A glutamate set among leucines, its acidic side chain bordering a nonpolar patch, is the most distinctive residue of this site on an HxlR family DNA-binding transcriptional regulator from Pseudonocardiaceae.

The target sequence is: MTGRTYGQFCGVARALELVGERWSLLVVRDLLLGPKRYTDLRQTLPKIPASILSARLNELEQAGVIRRRVLPQLDAAVVYELTEYGNELEPIMLQLGLWGARSLGEPGMDDVFTLDSAILSLYTTFRPEYAAGAHVTYEVHYGNMVVHAMVDDGMLKVAEGAYPDADLVIVPMGSIKPMLAGEMTPRQALDSGAVRVTGSPELLTRFAEMFRIPPAPARVAGLAVR

The starting design, an 85-residue minibinder, is: MISYNTLFSYLINKELNRFEEYLKYSGVPYTEEDIEKLERKLKKILREFLAAGFQDEDMPELRRKMAQATDEEFRELVKRYKAQQ

The predicted pose of the binder on its target:
């Protein structure tokens, strides 16, 4: 962080000086939902070189965006977490993720999709204006990873794990993004086998109304698909 | 894009997750009642801000108060565990 500037008197340029290095915002992303150990961050970012991860953590700490915390107990576990200042990036990160998801294509074979990303994607795509008066619990399977989303009159709570007696269990056979983006209707998803459900199929239609990704512009959509 | 209702629910759940992660990483045992106690404290803090007429500029202080409550509860559970050893 220190010693490098853009020579621009600009809040955007300053933000880039603090969090604009390669990998930096992905580290911030992985701390949004709570503290992580160094080894946990290595697992969610498997392509980052160890020396680069260490450098990014030091830089973010010096910028006051994250802190290192030694937790009290026998092993004195060291975790990284967002500071109060770093947590102010959260709404920005959620909006940036939604913006980027508009042109997101099919996942590659080796692409990483984590529990945190699954939880965050439901929060960022949630449209409370379509959830007024709704009282429904969804269980969503991302392969072996399971989350549940509780919708209560425009309020959303997302957590890890199955939910006993969920109103609908949703099992996408690939990415759920095409349905959330309106690229595939819920009926098309069911008929094609792209999504399987346990429970009332009408609740899948309600799910797609409440969790949405805005479409990309036509030019960018061609790039995202191909 | 995120409504205040979604944001407030998200913030409470984030603090509860941070609390639970602290306990797990520290090896400190906890129960569902311990989580529920913190949740009640966080909801009380939120209600106080809402009753005072919440504005966008109140968000940093709300986050600070919630984080302080989480840190205090974590310290109390660590203290309880050490007293039982």

The binder meets the target through its N-terminal loop and helices 1 and 3, with its Tyr10, Lys14 and Arg63 gathered around that glutamate, target Glu90. All structures are predictions, and every change in binding is calculated from them rather than measured. Each design is compared with the reference, the best design up to that point.

Asp71Leu, in binder helix 3, leaves the score essentially unchanged. Aspartate and leucine alike only graze target Arg69, which suggests that the charge at this peripheral position matters little. The starting design remains the reference.

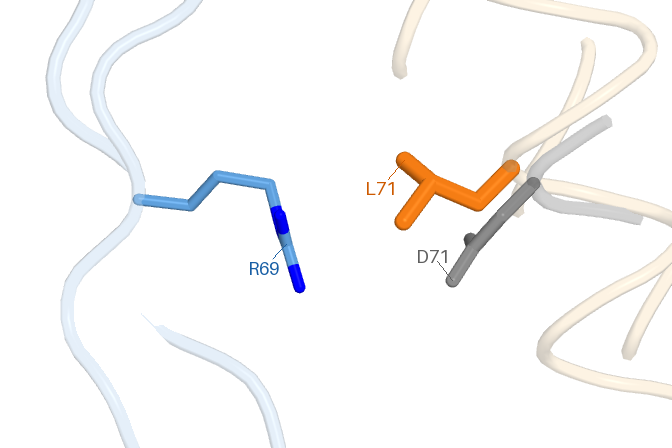
Asp71Leu is shown with target Arg69, with the old side chain in gray, the new one in orange and the target residue in blue. Dashes in these pictures mark polar contacts in a single prediction; the text follows the consensus of the predictions, so the two can differ.

Asn5Gln, early in helix 1, is superior by the score and becomes the reference. Asparagine rests against target Met155, whereas glutamine also reaches Pro128 and Gly154 and hydrogen bonds to the Gly154 backbone. The extra methylene probably brings the amide within range of this loop. Nearby, binder Ile2 gains a backbone hydrogen bond to target Gln95.

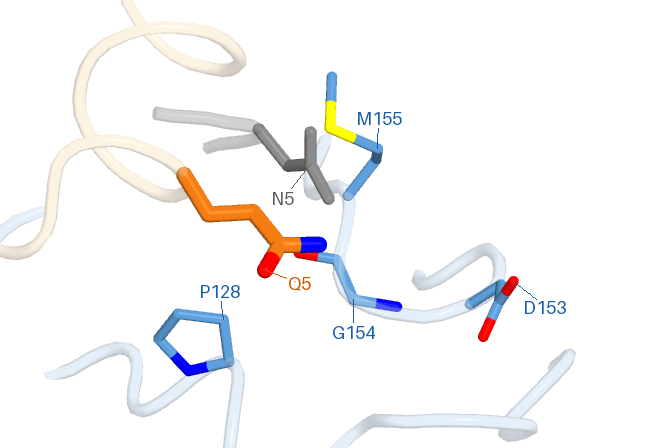
Asn5Gln is shown with target Pro128, Asp153, Gly154 and Met155.

Asn13Gln, further along helix 1, is neither favored nor disfavored by the calculation. Asparagine hydrogen bonds to target Tyr123 and the backbone of Val158, while glutamine in this model lies against Lys157 instead. New contacts elsewhere, including a salt bridge from binder Asp71 to target Arg69, may offset the lost bonds. The reference stands.

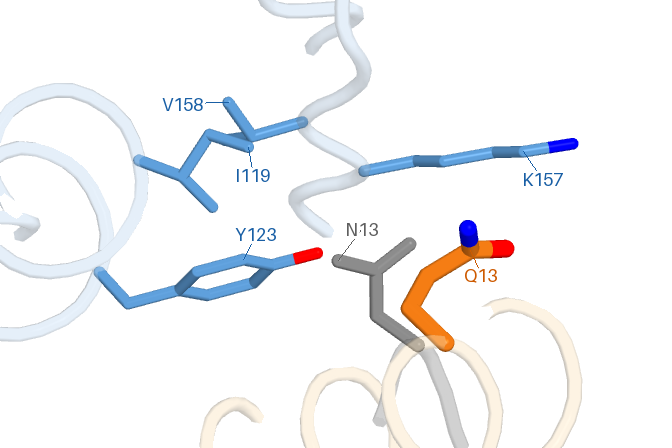
Asn13Gln is shown with target Ile119, Tyr123, Lys157 and Val158.

The calculation favors Arg75Tyr, in helix 3, and the substitution is carried forward. Arginine has no lasting contact with the target, but tyrosine lies against target Pro72 and hydrogen bonds to Arg69. A neutral ring plausibly suits a proline surface beside an arginine better than another positive charge does.

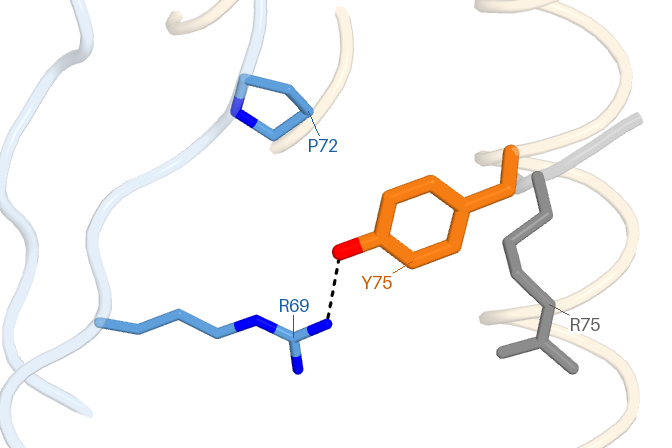
Arg75Tyr is shown with target Arg69 and Pro72.

Tyr10Phe, in helix 1, scores as superior and gives a new reference. Tyrosine contacts target Leu33, Glu90 and Tyr123 and hydrogen bonds to the Leu32 backbone. Phenylalanine gives up that bond, keeps those neighbors and adds packing against Leu32, Leu94 and Leu120. Without the hydroxyl, the ring appears to settle more fully into this leucine-lined pocket.

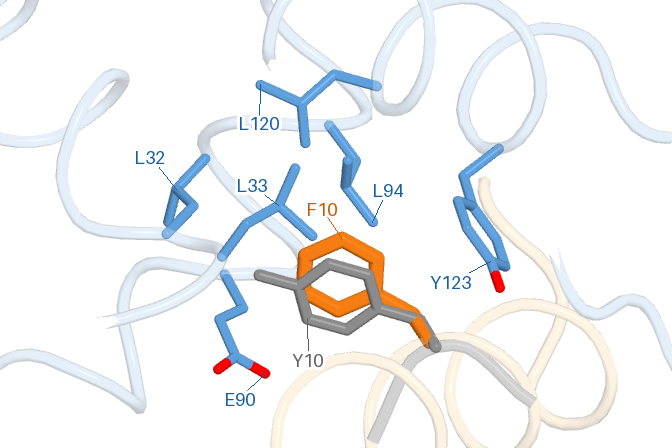
Tyr10Phe is shown with target Leu32, Leu33, Glu90, Leu94, Leu120 and Tyr123.

Ser3Arg, in the N-terminal loop, is inferior by the score and is dropped. Serine brushes target Pro128, and arginine finds no stable partner. Binder Ile2 also loses its contact with target Leu94 and its backbone bond to Gln95, while binder Gln5 loses its bond to target Gly154. The long, charged side chain may therefore unsettle the surrounding segment.

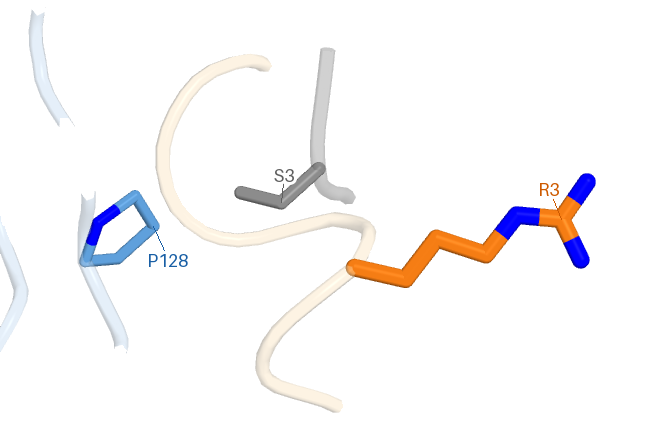
Ser3Arg is shown with target Pro128.

Tyr4Asn/Asn13Gln/Glu21Leu, all in helix 1, is favored by the calculation, and all three substitutions enter the reference. Binder position 4 makes no persistent target contact before or after. Binder Gln13 this time preserves the asparagine's hydrogen bonds to target Tyr123 and Val158, and adds packing against Ile119 and Val158. Binder Leu21 covers target Gly34 as well as Pro35, which the glutamate already touched. This comparison alone cannot assign the gain to any one substitution.

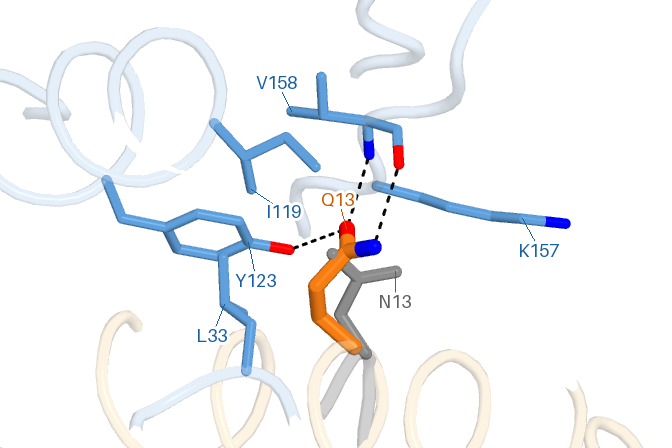
Asn13Gln is shown with target Leu33, Ile119, Tyr123, Lys157 and Val158.

The reversion Gln13Asn scores level with the reference, which keeps Gln13. Asparagine packs less widely but forms the same hydrogen bonds to target Tyr123 and Val158. Since the exchange is neutral in both directions, the preceding gain probably comes from Tyr4Asn, Glu21Leu or both. Leucine against the target's glycine and proline is chemically plausible, but no design separates the two substitutions.

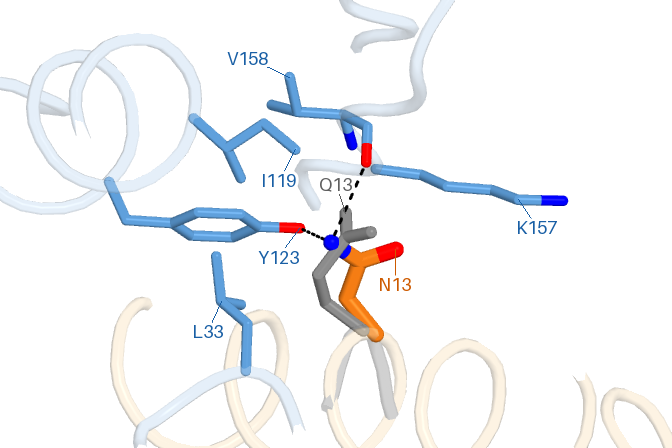
Gln13Asn is shown with target Leu33, Ile119, Tyr123, Lys157 and Val158.

Ile2Val, in the N-terminal loop, makes no appreciable difference to the score and is not retained. Valine keeps the contacts with target Leu94 and Gln95 and adds Pro91, but lacks the backbone hydrogen bond to Gln95. A smaller branched side chain seems sufficient on this helical surface.

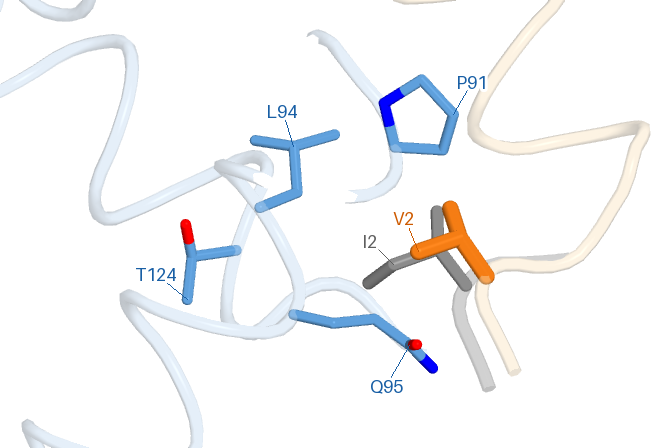
Ile2Val is shown with target Pro91, Leu94, Gln95 and Thr124.

The calculation disfavors Lys14Ile, in the middle of helix 1, so lysine stays. Lysine runs along target Leu32 and Leu33, hydrogen bonds to Asn87 and forms a salt bridge with Glu90. Isoleucine still touches Leu33 and Glu90 but can make neither polar interaction. The likely cost is a nonpolar group beside a carboxylate that has lost a charged partner.

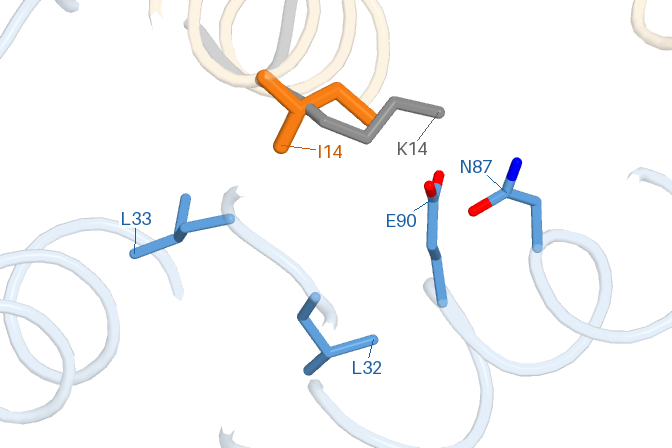
Lys14Ile is shown with target Leu32, Leu33, Asn87 and Glu90.

Thr6Trp, early in helix 1, is far inferior by the score and is discarded. Threonine sits lightly against target Tyr123, Phe126 and Pro128, whereas tryptophan presses on Leu94 and Pro128. Binder Ile2 in turn loses target Leu94 and its bond to Gln95, and binder Gln5 loses target Pro128. The indole seems too large for the space, taking surfaces that its neighbors had occupied.

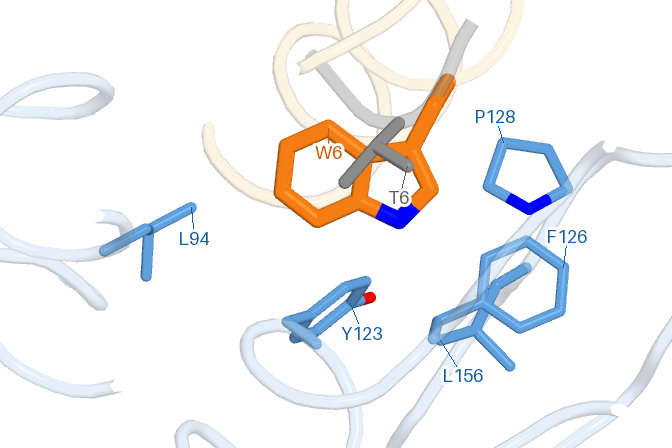
Thr6Trp is shown with target Leu94, Tyr123, Phe126, Pro128 and Leu156.

With Ile2Phe, the score is about the same and the reference is unchanged. The ring extends beyond target Leu94 and Gln95 to Leu98 and Thr124. However, the backbone bond to Gln95 disappears, as does the salt bridge from binder Lys14 to target Glu90, so gains and losses may cancel.

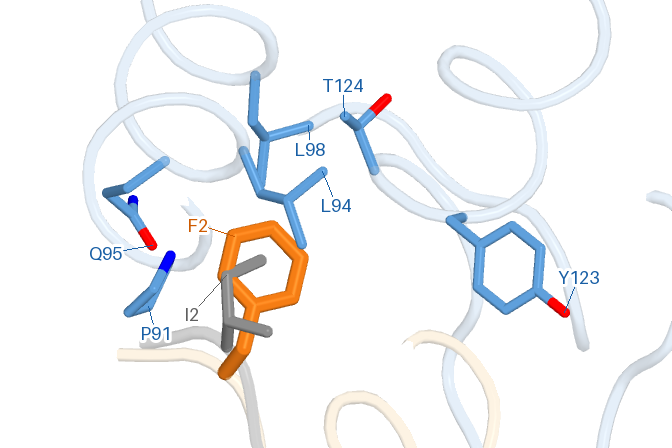
Ile2Phe is shown with target Leu94, Gln95, Leu98 and Thr124.

Lys14Arg is equivalent to the reference by the score and is not adopted. Like lysine, arginine contacts target Leu33, hydrogen bonds to Asn87 and pairs with Glu90. Taken with the isoleucine result, this suggests that the position calls for a long, positively charged hydrogen bond donor.

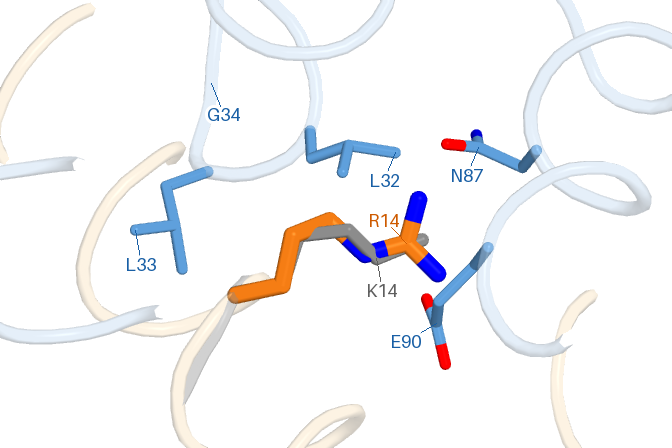
Lys14Arg is shown with target Leu32, Leu33, Gly34, Asn87 and Glu90.

The calculation is indifferent to Arg18Val, in helix 1, and arginine remains. Valine keeps the contact with target Pro35 and removes a positive charge close to target Arg69. Either that repulsion is mild, or its relief is balanced by losses elsewhere, such as the bond from binder Gln5 to the backbone of target Asp153.

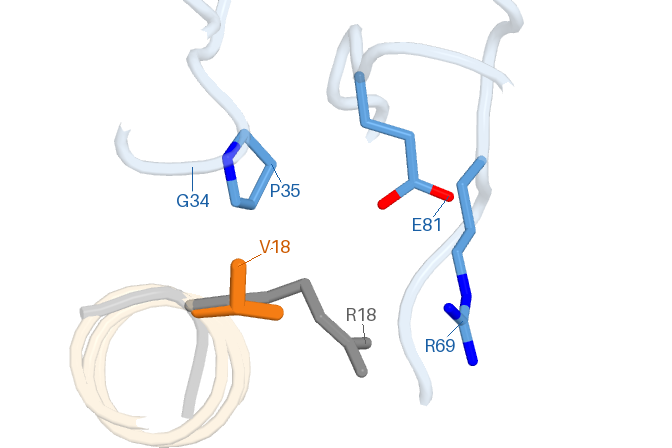
Arg18Val is shown with target Gly34, Pro35, Arg69 and Glu81.

Val78Thr, in helix 3, scores on a par with the reference and is not carried forward. Valine rests on target Pro72, which the similarly shaped but more polar threonine only skims. This contact appears to contribute little, perhaps because binder Phe74 and Tyr75 also cover the proline.

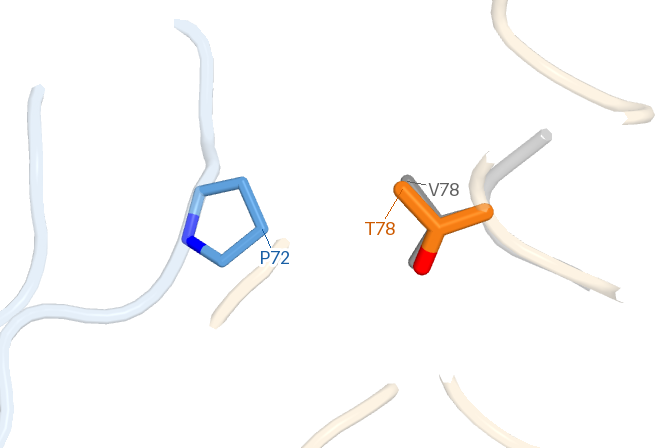
Val78Thr is shown with target Pro72.

The best design overall carries Tyr4Asn/Asn5Gln/Tyr10Phe/Asn13Gln/Glu21Leu/Arg75Tyr. It is far superior to the starting design by the score, and its interface is predicted with confidence.

Its sequence is: MISNQTLFSFLIQKELNRFELYLKYSGVPYTEEDIEKLERKLKKILREFLAAGFQDEDMPELRRKMAQATDEEFYELVKRYKAQQ

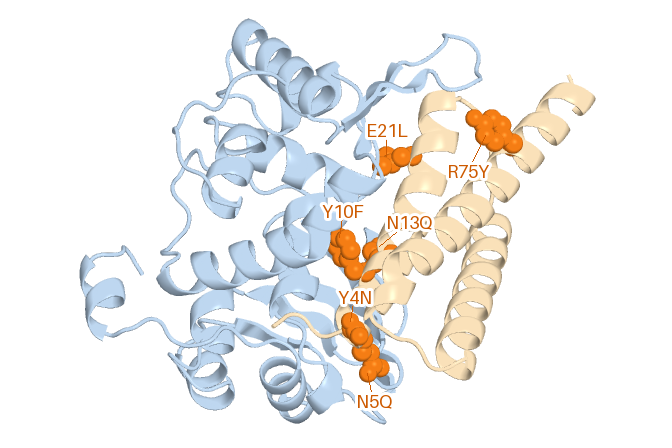
The final complex is shown with the target in pale blue, the binder in pale orange and the side chains that differ from the start as orange spheres.

Against this target, the predictions favor a binder helix that places phenylalanine at position 10, among the target's leucines and Tyr123, and lysine or arginine at position 14, beside target Asn87 and Glu90. They also favor glutamine at binder position 5, reaching the backbone around target Gly154, and tyrosine at binder position 75, against target Pro72. Either amide serves at binder position 13, and position 2 accepts nonpolar side chains of several sizes. Binder Leu21 is supported only in combination with Asn4. Binder Tyr22 and Tyr25 contact target Pro35 and Leu71 and hydrogen bond to nearby charged residues in both the starting and final models, although no substitution tests them.

The substitutions tried at binder positions 18, 71 and 78 have little predicted effect. The calculation disfavors replacing the positive charge at position 14 with isoleucine, placing arginine at position 3 and, above all, placing tryptophan at position 6, where a small side chain appears to leave room for the neighboring contacts.